Target, endoribonuclease YbeY from an unclassified Spiroplasma: MINFFNKHQNEELIGEYGNLFNKLFIHTKNILNIDYDLELSVTFISNEESVTINKKYRNKNNVGDVISFPIEMDDFIYEQTGYREIGDLFIAYDEAINKAKLYNHDLDVEMSWLFVHGFLHLLGYDHELGDEEEQEMFQLTDLILSKINIKYNIINVIGEK

Starting design, an 81-residue minibinder: QLDLVSEVALFRVGRQMDVFLERRRARRGRGSSAEDRRAAAEATRRFFDQLDELIAQIPDPEFRRRARAAQRRAIEEILRI

In silico complex, binder last:
């Protein structure tokens, strides 16, 4: 289950992307053979809010297109509630628009990529991939999206994040 | 200014408590032994001990205070079950 929040001025974002992200959530779980109940949050934010979060928690001054806050939950809490919370995603909508233009693909392609990529970070895949994790995370994200015919243009993506 | 990270963390803590309470209410009125009631009390204590660790990790002190107030209300609700 995804808990959606909108802190962006575009009031339609949950209505526009909610179904898409729910489909990506189910699809990604199936590809990764995850059979337990998961919950995460997605918050749509401005570029200004993204910089504020990056500055405070990551010591960075740039816009983060997706910022992930993974949590580890004790198995006992999962046993009592029946679901596992894995953390929170913050998606900078205006930066997604900029990246979609830069890479010459549809905004829905960019938003799909940001969600799946952030979801993989919440699942801890970056810790399993070692020092070349960013490239391997891009490849895994692209593989997952390609299984549902979403093509991400990865021209000049390396080194931009 | 609002700390969005703490705000979402407060929501998460609240949701865990709400689901736990719902599960306890769903079991109310079913036959239970003294052993079953003791096990339920121990599970309740352990759940709120673990939740307290999650609350402590909320970055903003105001959101931590709100989470602890919600925790106290949840404990009072459980005692009525």
């Amino acid at each position: 289950m995804i808990n959606f929040f909108n802190k962006h001025q575009n009031e339609e974002l949950i209505g526009e992307y909610g179904n898409l992200f729910n489909k990506l959530f189910i699809h990604t779980k199936n590809i990764l053979n995850i059979d337990y109940d998961l919950e995460l949050s997605v918050t749509f934010i401005s570029n200004e809010e993204s910089v504020t979060i990056n500055k405070k928690y990551r010591n960075k001054n740039n816009v983060g297109d997706v910022i992930s806050f993974p949590i580890e939950m004790d198995d006992f809490i999962y046993e009592q509630t029946g679901y596992r919370e894995i953390g929170d995603l913050f998606i900078a909508y205006d930066e997604a628009i900029n990246k979609a233009k830069l890479y010459n693909h549809d905004l829905d392609v960019e938003m799909s990529w940001l969600f799946v990529h952030g979801f993989l970070h919440l699942l801890g895949y970056d810790h399993e991939l070692g020092d070349e994790e960013e490239q391997e995370m891009f490849q895994l994200t692209d593989l997952i999206l390609s299984k549902i015919n979403i093509k991400y243009n990865i021209i000049n993506v390396i080194g931009e994040k | 200014q609002l700390d969005l990270v703490s705000e979402v963390a407060l929501f998460r803590v609240g949701r865990q408590m709400d689901v736990f309470l719902e599960r306890r209410r769903a079991r109310r009125g079913r036959g239970s032994s003294a052993e079953d009631r003791r096990a339920a009390a121990e599970a309740t204590r352990r759940f709120f001990d673990q939740l307290d660790e999650l609350i402590a990790q909320i970055p903003d002190p105001e959101f931590r205070r709100r989470a602890r107030a919600a925790q106290r209300r949840a404990i009072e609700e459980i005692l009525r079950i």

The site on YbeY combined aromatic residues (F5, Y57, F69, F90) near two lysines (K7, K56), an acidic group (E39, E85, D88), and a partly hydrophobic stretch from I71 to Y83. The binder's first helix ran across all three regions, while its second helix lay against target D74, F76, I77 and Q80. All structures and effects reported here came from a predictive model, not from measurement, and real binding may differ. Each variant was made from the best design so far, termed the incumbent, and compared with it.

## Variant 1: R15G

In the first helix, binder R15 packed against target E39 and formed a salt bridge with it. Predicted affinity decreased sharply with glycine in its place. G15 made no stable contact, and binder Q16 lost its hydrogen bond to target Y83. The missing charge pair was a likely cause, and glycine may also have destabilized the helix.

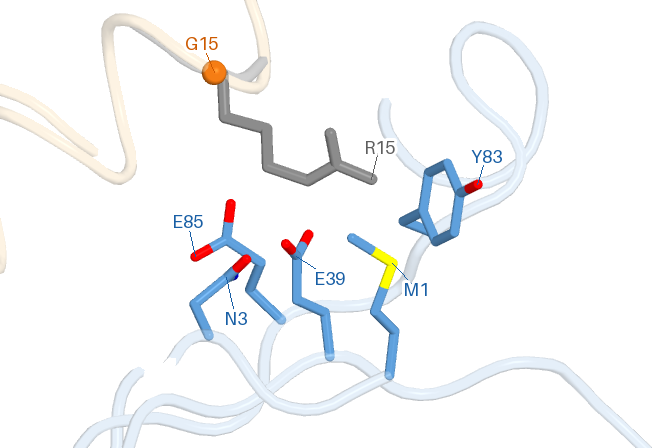
R15G near target M1, N3, E39, Y83 and E85, with the old side chain in gray, the new residue in orange and target residues in blue. These views use one predicted model apiece and draw its polar contacts as dashes; some don't hold up in repeat predictions, and the text doesn't count them.

## Variant 2: Q50L

Binder Q50, in the second helix, rested against target D74 and I77. Leucine was predicted to be beneficial, and this variant became the incumbent. L50 kept both contacts and added target F76, while binder R15 gained target M1. A nonpolar side chain probably suited the F76 and I77 surface better than an amide did.

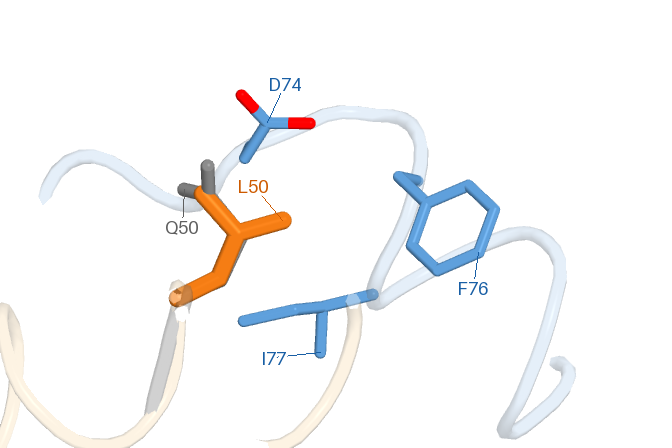
Q50L beside target D74, F76 and I77.

## Variant 3: D36E+L51I

Neither D36 nor L51, both in the binder's second helix, had a persistent target contact. Predicted affinity increased, and both substitutions were carried forward. The new residues also lacked steady contacts, although binder F47 gained packing against target Q80 and binder Q16 lost target M73. These small changes did not clearly explain the gain.

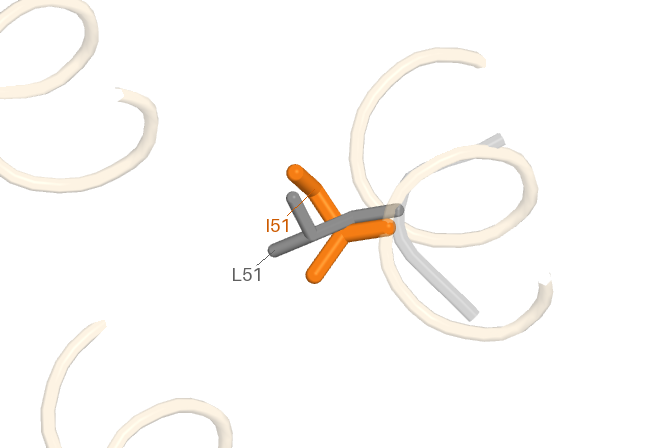
L51I, with no target residue close enough to be drawn.

## Variant 4: F11Y+Q16N+R46A

In the incumbent, F11 touched target N3 and F5, Q16 touched target E85, and R46 touched target F76. The combination was predicted to be deleterious. Y11 kept only target F5, N16 hydrogen-bonded to target Y83 and E85, and A46 met target Q80. The binder shifted, separating its V19 and R23 from target T81 and its F20 from target Q80. That lost packing may have outweighed the new contacts.

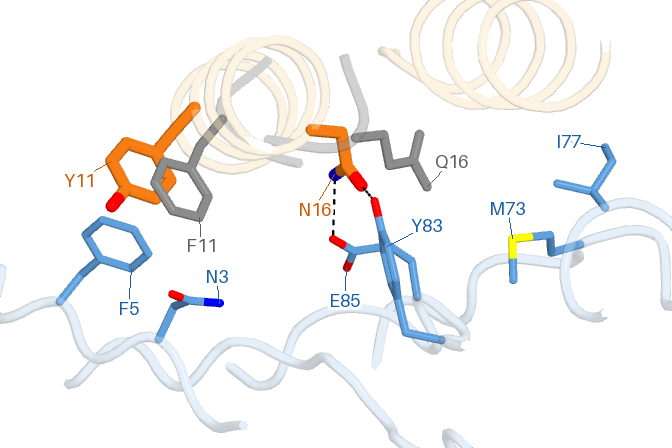
Q16N and F11Y with target N3, F5, M73, I77, Y83 and E85.

## Variant 5: R15K+R46D+L54K

Binder R15 contacted target M1 and E39, R46 lay against target F76, and L54 only grazed target I77. Together the substitutions were predicted to be neutral, so the incumbent stayed. K15 preserved the salt bridge to target E39 and hydrogen-bonded to target N3. D46 still reached target F76, and K54 packed against target I77 and paired with target E85. Lysine thus appeared able to stand in for arginine at position 15, though gains and losses could have cancelled.

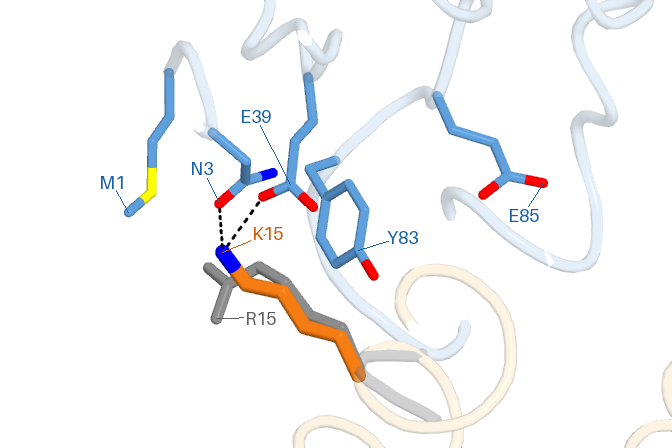
R15K among target M1, N3, E39, Y83 and E85.

## Variant 6: V5I+R46K+F47E

Binder V5 sat among target Y57, F69 and F90. On the second helix, R46 met target F76, and F47 met target I77 and Q80. A large decrease in predicted affinity followed, and the binder could not be placed reliably. A charge beside target I77 or crowding of the aromatic cluster might have been responsible, but no dependable contacts were available to tell.

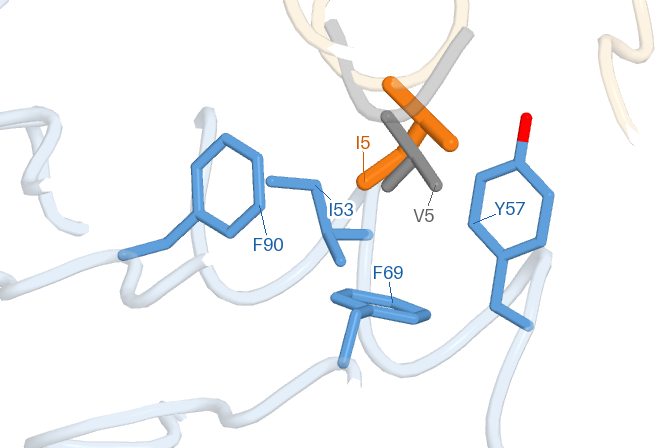
V5I with target I53, Y57, F69 and F90.

## Variant 7: T44S

T44, in the binder's second helix, had no lasting contact with the target. Serine was predicted to be neutral and was not retained. It made no steady contact either, suggesting that the lost methyl group mattered little to the interface.

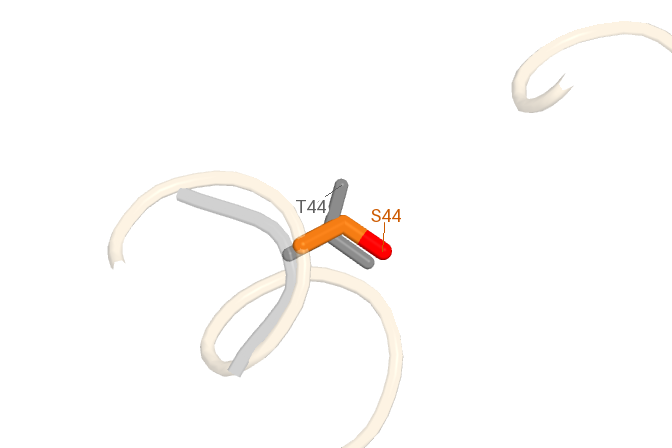
T44S, with no target residue near enough to show.

## Variant 8: L4I+R15Q+P59F

Binder L4 packed against target K7 and E49, R15 against target M1 and E39, and the loop residue P59 against target Y57. This variant was predicted to be strongly deleterious. I4 touched target K7, T43, I53 and F90, and F59 added target K56. Q15, however, traded the salt bridge for a hydrogen bond to target N3. In light of R15G, the lost charge was a plausible cause, which the broader packing apparently did not offset.

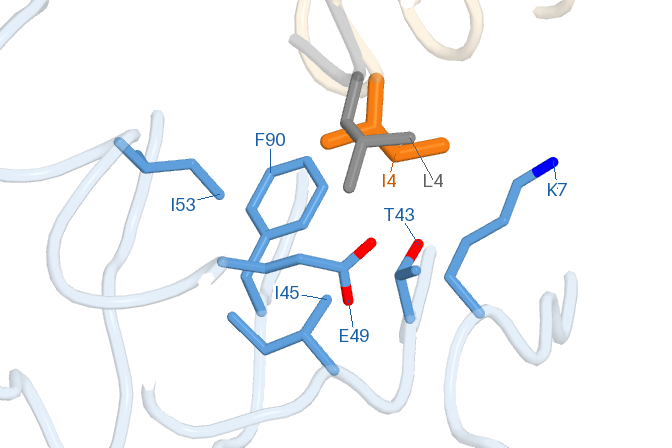
L4I surrounded by target K7, T43, I45, E49, I53 and F90.

## Variant 9: F11N

The ring of binder F11 lay against N3 and F5 on a target strand. With asparagine there, predicted affinity decreased. N11 kept target F5 but lost N3, while binder R12 and R15 gained salt bridges to target E85. The small polar side chain probably covered the strand less well than phenylalanine.

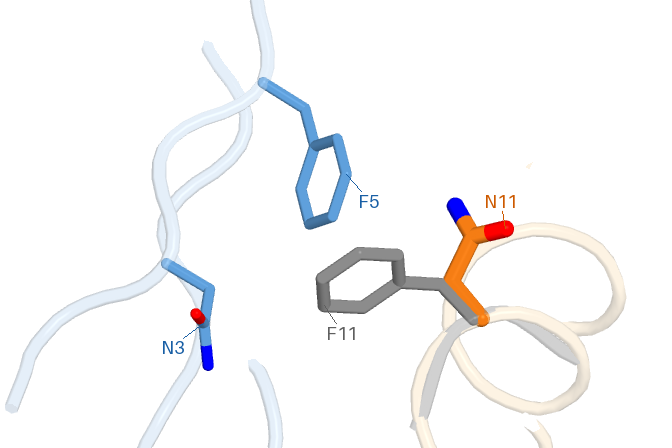
F11N next to target N3 and F5.

## Variant 10: D3M+F20N+A43M

Binder D3, in the N-terminal loop, formed a salt bridge with target K56 and a hydrogen bond with target Y57. F20 packed against target Q80, and A43 brushed target F76 and Q80. Predicted affinity decreased steeply, and the model settled on no trustworthy arrangement of the complex. Removing the D3 charge or the F20 ring could have contributed, but the three effects were inseparable.

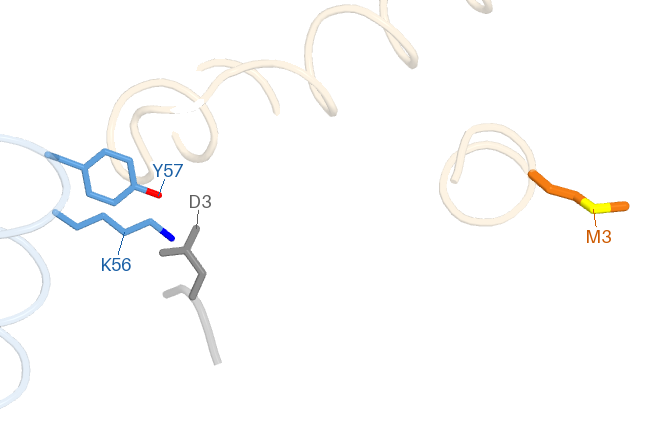
D3M near target K56 and Y57, with the variant laid onto the incumbent's pose.

## Variant 11: R15E+R23E

Both substitutions reversed a charge on the first helix, where R15 paired with target E39 and R23 packed against target Q80 and T81. They were predicted to be highly deleterious. E15 lay close to the like charges of target E39 and E85, and E23 scarcely reached target Q80. Repulsion at the acidic patch was a likely reason, perhaps compounded by lost packing at position 23.

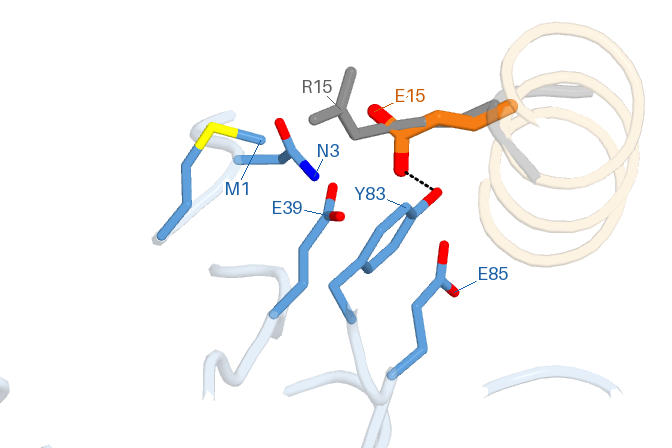
R15E with target M1, N3, E39, Y83 and E85.

## Variant 12: R15Q+Q16E+F47V

Before substitution, binder R15 engaged target M1 and E39, Q16 touched target E85, and F47 covered target I77 and Q80. The result was a marked decrease in predicted affinity. In a shifted pose, Q15 hydrogen-bonded to target N3, and E16 bonded to target Y83 but brought its negative charge near target E39 and E85. V47 had no stable partner, and binder V19 and F20 lost their packing. Poorer charge matching and reduced hydrophobic contact probably both contributed.

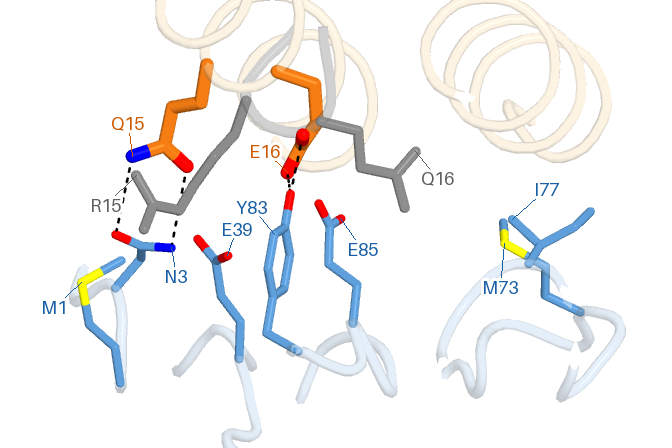
Q16E and R15Q with target residues including N3, E39, Y83 and E85.

## Variant 13: R12Q+R23K+L50F

Binder R12 formed a salt bridge with target D88 and packed against target I71 and E85. R23 touched target Q80 and T81, and L50 touched target D74, F76 and I77. The set was predicted to be strongly deleterious. Q12 hydrogen-bonded to target N3 and E85 but lost the bridge, K23 kept only target T81, and F50 lay against target I71, M73 and I77. Binder F20 and F47 both lost target Q80. Either the missing charge or the rearranged packing could have accounted for the decrease.

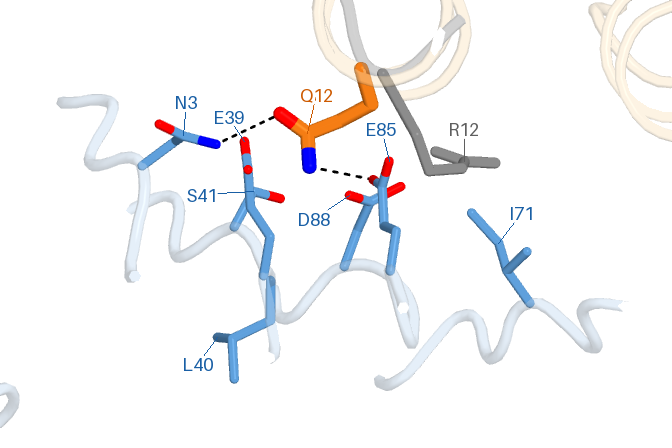
R12Q with target residues including N3, S41, I71, E85 and D88.

## Variant 14: E7D+R12Y+F20A

Along the first helix, E7 paired with target K7, R12 paired with target D88, and F20 rested on target Q80. Predicted affinity decreased greatly, and the binder's position was too uncertain to assign contacts. Shortening one salt-bridge partner, replacing another and removing an aromatic ring may together have left the helix poorly anchored.

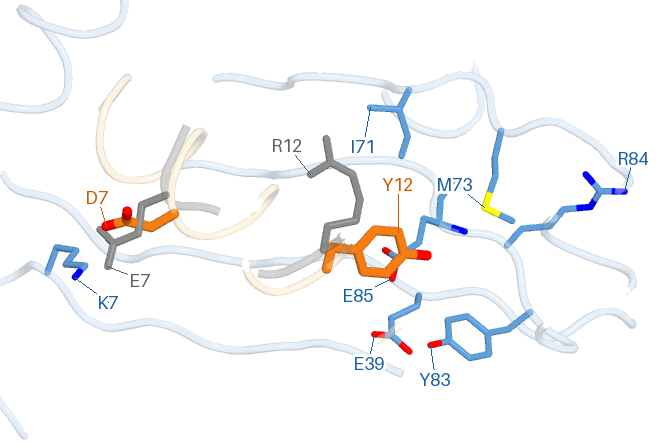
R12Y and E7D laid onto the incumbent's pose, near target residues including K7, E39, I71 and E85.

## Variant 15: R24A+F47A+L50I

Binder R24 made only marginal contact with target Q80, whereas F47 and L50 together covered target D74, F76, I77 and Q80. These substitutions were predicted to be severely deleterious. Neither alanine held a target contact, and I50 retained only target I77. The second helix had lost much of its hydrophobic packing, which seemed a likelier cause than the change at position 24.

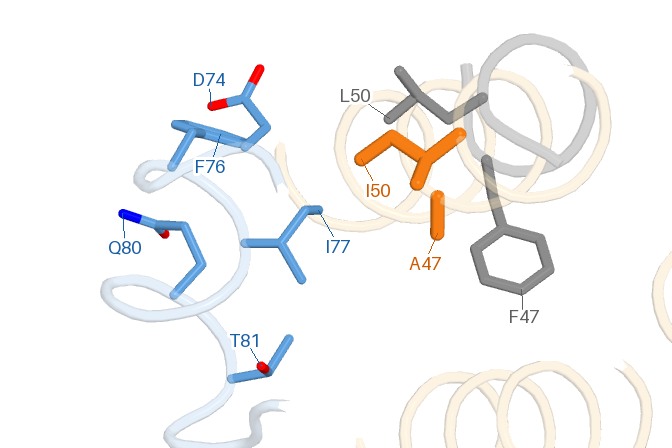
L50I and F47A opposite target D74, F76, I77, Q80 and T81.

## Variant 16: D3S+F20S+L50M

In the incumbent, D3 engaged target K56 and Y57, F20 met target Q80, and L50 met target D74, F76 and I77. Predicted affinity decreased sharply, with no reliable binding mode. Variants 10 and 14 had also replaced F20 and behaved alike, which suggested a role for that ring, although it was never changed alone.

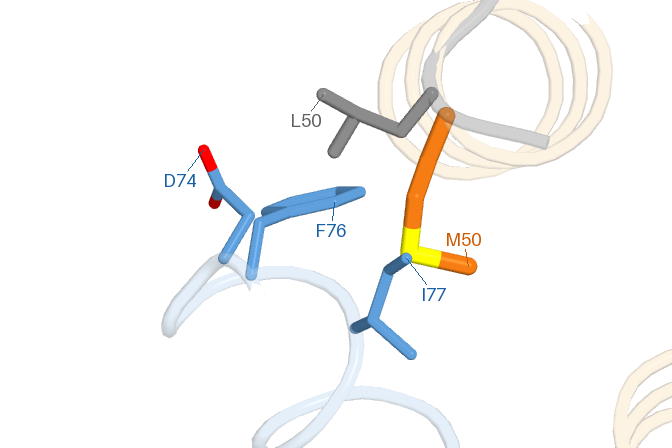
L50M near target D74, F76 and I77, with the variant superimposed on the incumbent's pose.

## Variant 17: V8A+R27A+L54D

Binder V8, in the first helix, packed against target F5, D88 and F90. R27 had no steady partner, and L54 lightly touched target I77. The combination was predicted to be beneficial and became the incumbent. A8 kept only target D88, and neither A27 nor D54 held a contact. Elsewhere, binder L4 gained target F90, and binder Q16 gained target M73 and I77. A smaller residue at position 8 may have let the helix settle more favorably, but no variant isolated that effect.

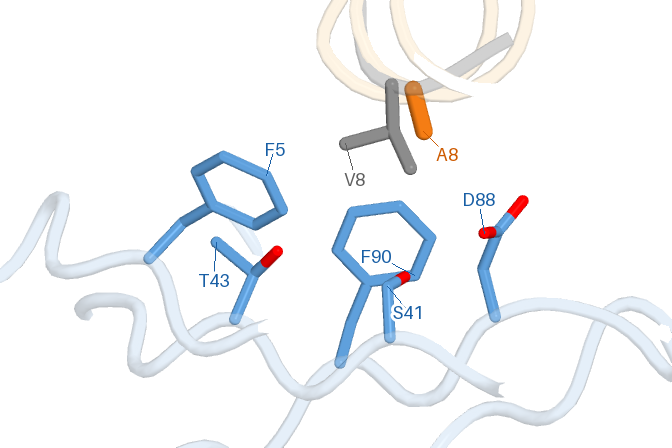
V8A with target F5, S41, T43, D88 and F90.

## Variant 18: A39E

Binder A39, in the second helix, made no consistent contact with the target. Glutamate was predicted to be neutral and was not adopted. It likewise found no partner, which probably explained the lack of effect.

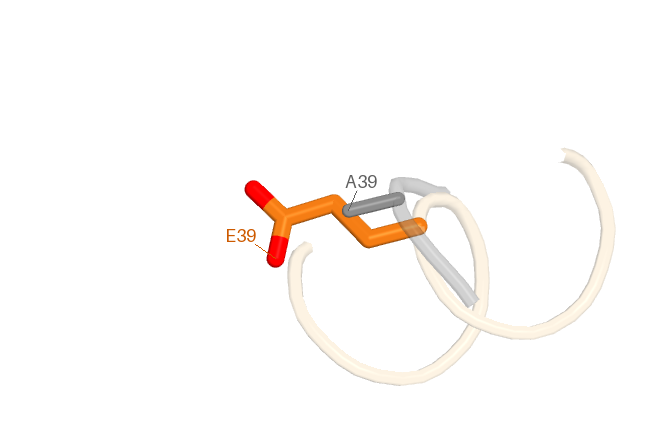
Binder substitution A39E, with no target residue close enough to appear.

## The final design and the target's preferences

Variant 17 was the best design overall. It carried V8A+R27A+D36E+Q50L+L51I+L54D, its interface was confidently modelled, and its predicted affinity had increased greatly over that of the starting design.

Final design: QLDLVSEAALFRVGRQMDVFLERRRAARGRGSSAEERRAAAEATRRFFDLIDEDIAQIPDPEFRRRARAAQRRAIEEILRI

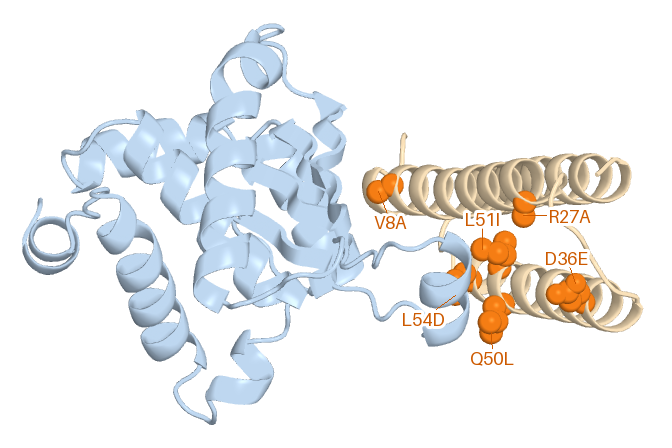
The whole final complex, with the target in pale blue, the binder in pale orange and side chains that differ from the start as orange spheres.

The predictions favored a first helix that matched the target's charges. The clearest case was a positive residue at binder position 15 facing target E39, with arginine retained and lysine apparently tolerated. Binder R12 opposite target D88, and binder D3 and E7 opposite target K56 and K7, fitted the same pattern, though they were changed only in combinations. Phenylalanine was preferred at binder position 11, over target N3 and F5. Aliphatic L4 and V5 covered the region around target F90, and alanine sufficed at binder position 8.

Around target F76, I77 and Q80, the predictions favored hydrophobic packing, supplied by leucine at binder position 50 and, on less direct evidence, phenylalanines at 20 and 47. Binder Q16, V19, R23, R46 and I51 completed this side of the final interface. The changes to avoid, by these predictions, were removing or reversing positive charge opposite the acidic patch and replacing the interface phenylalanines with small or polar residues.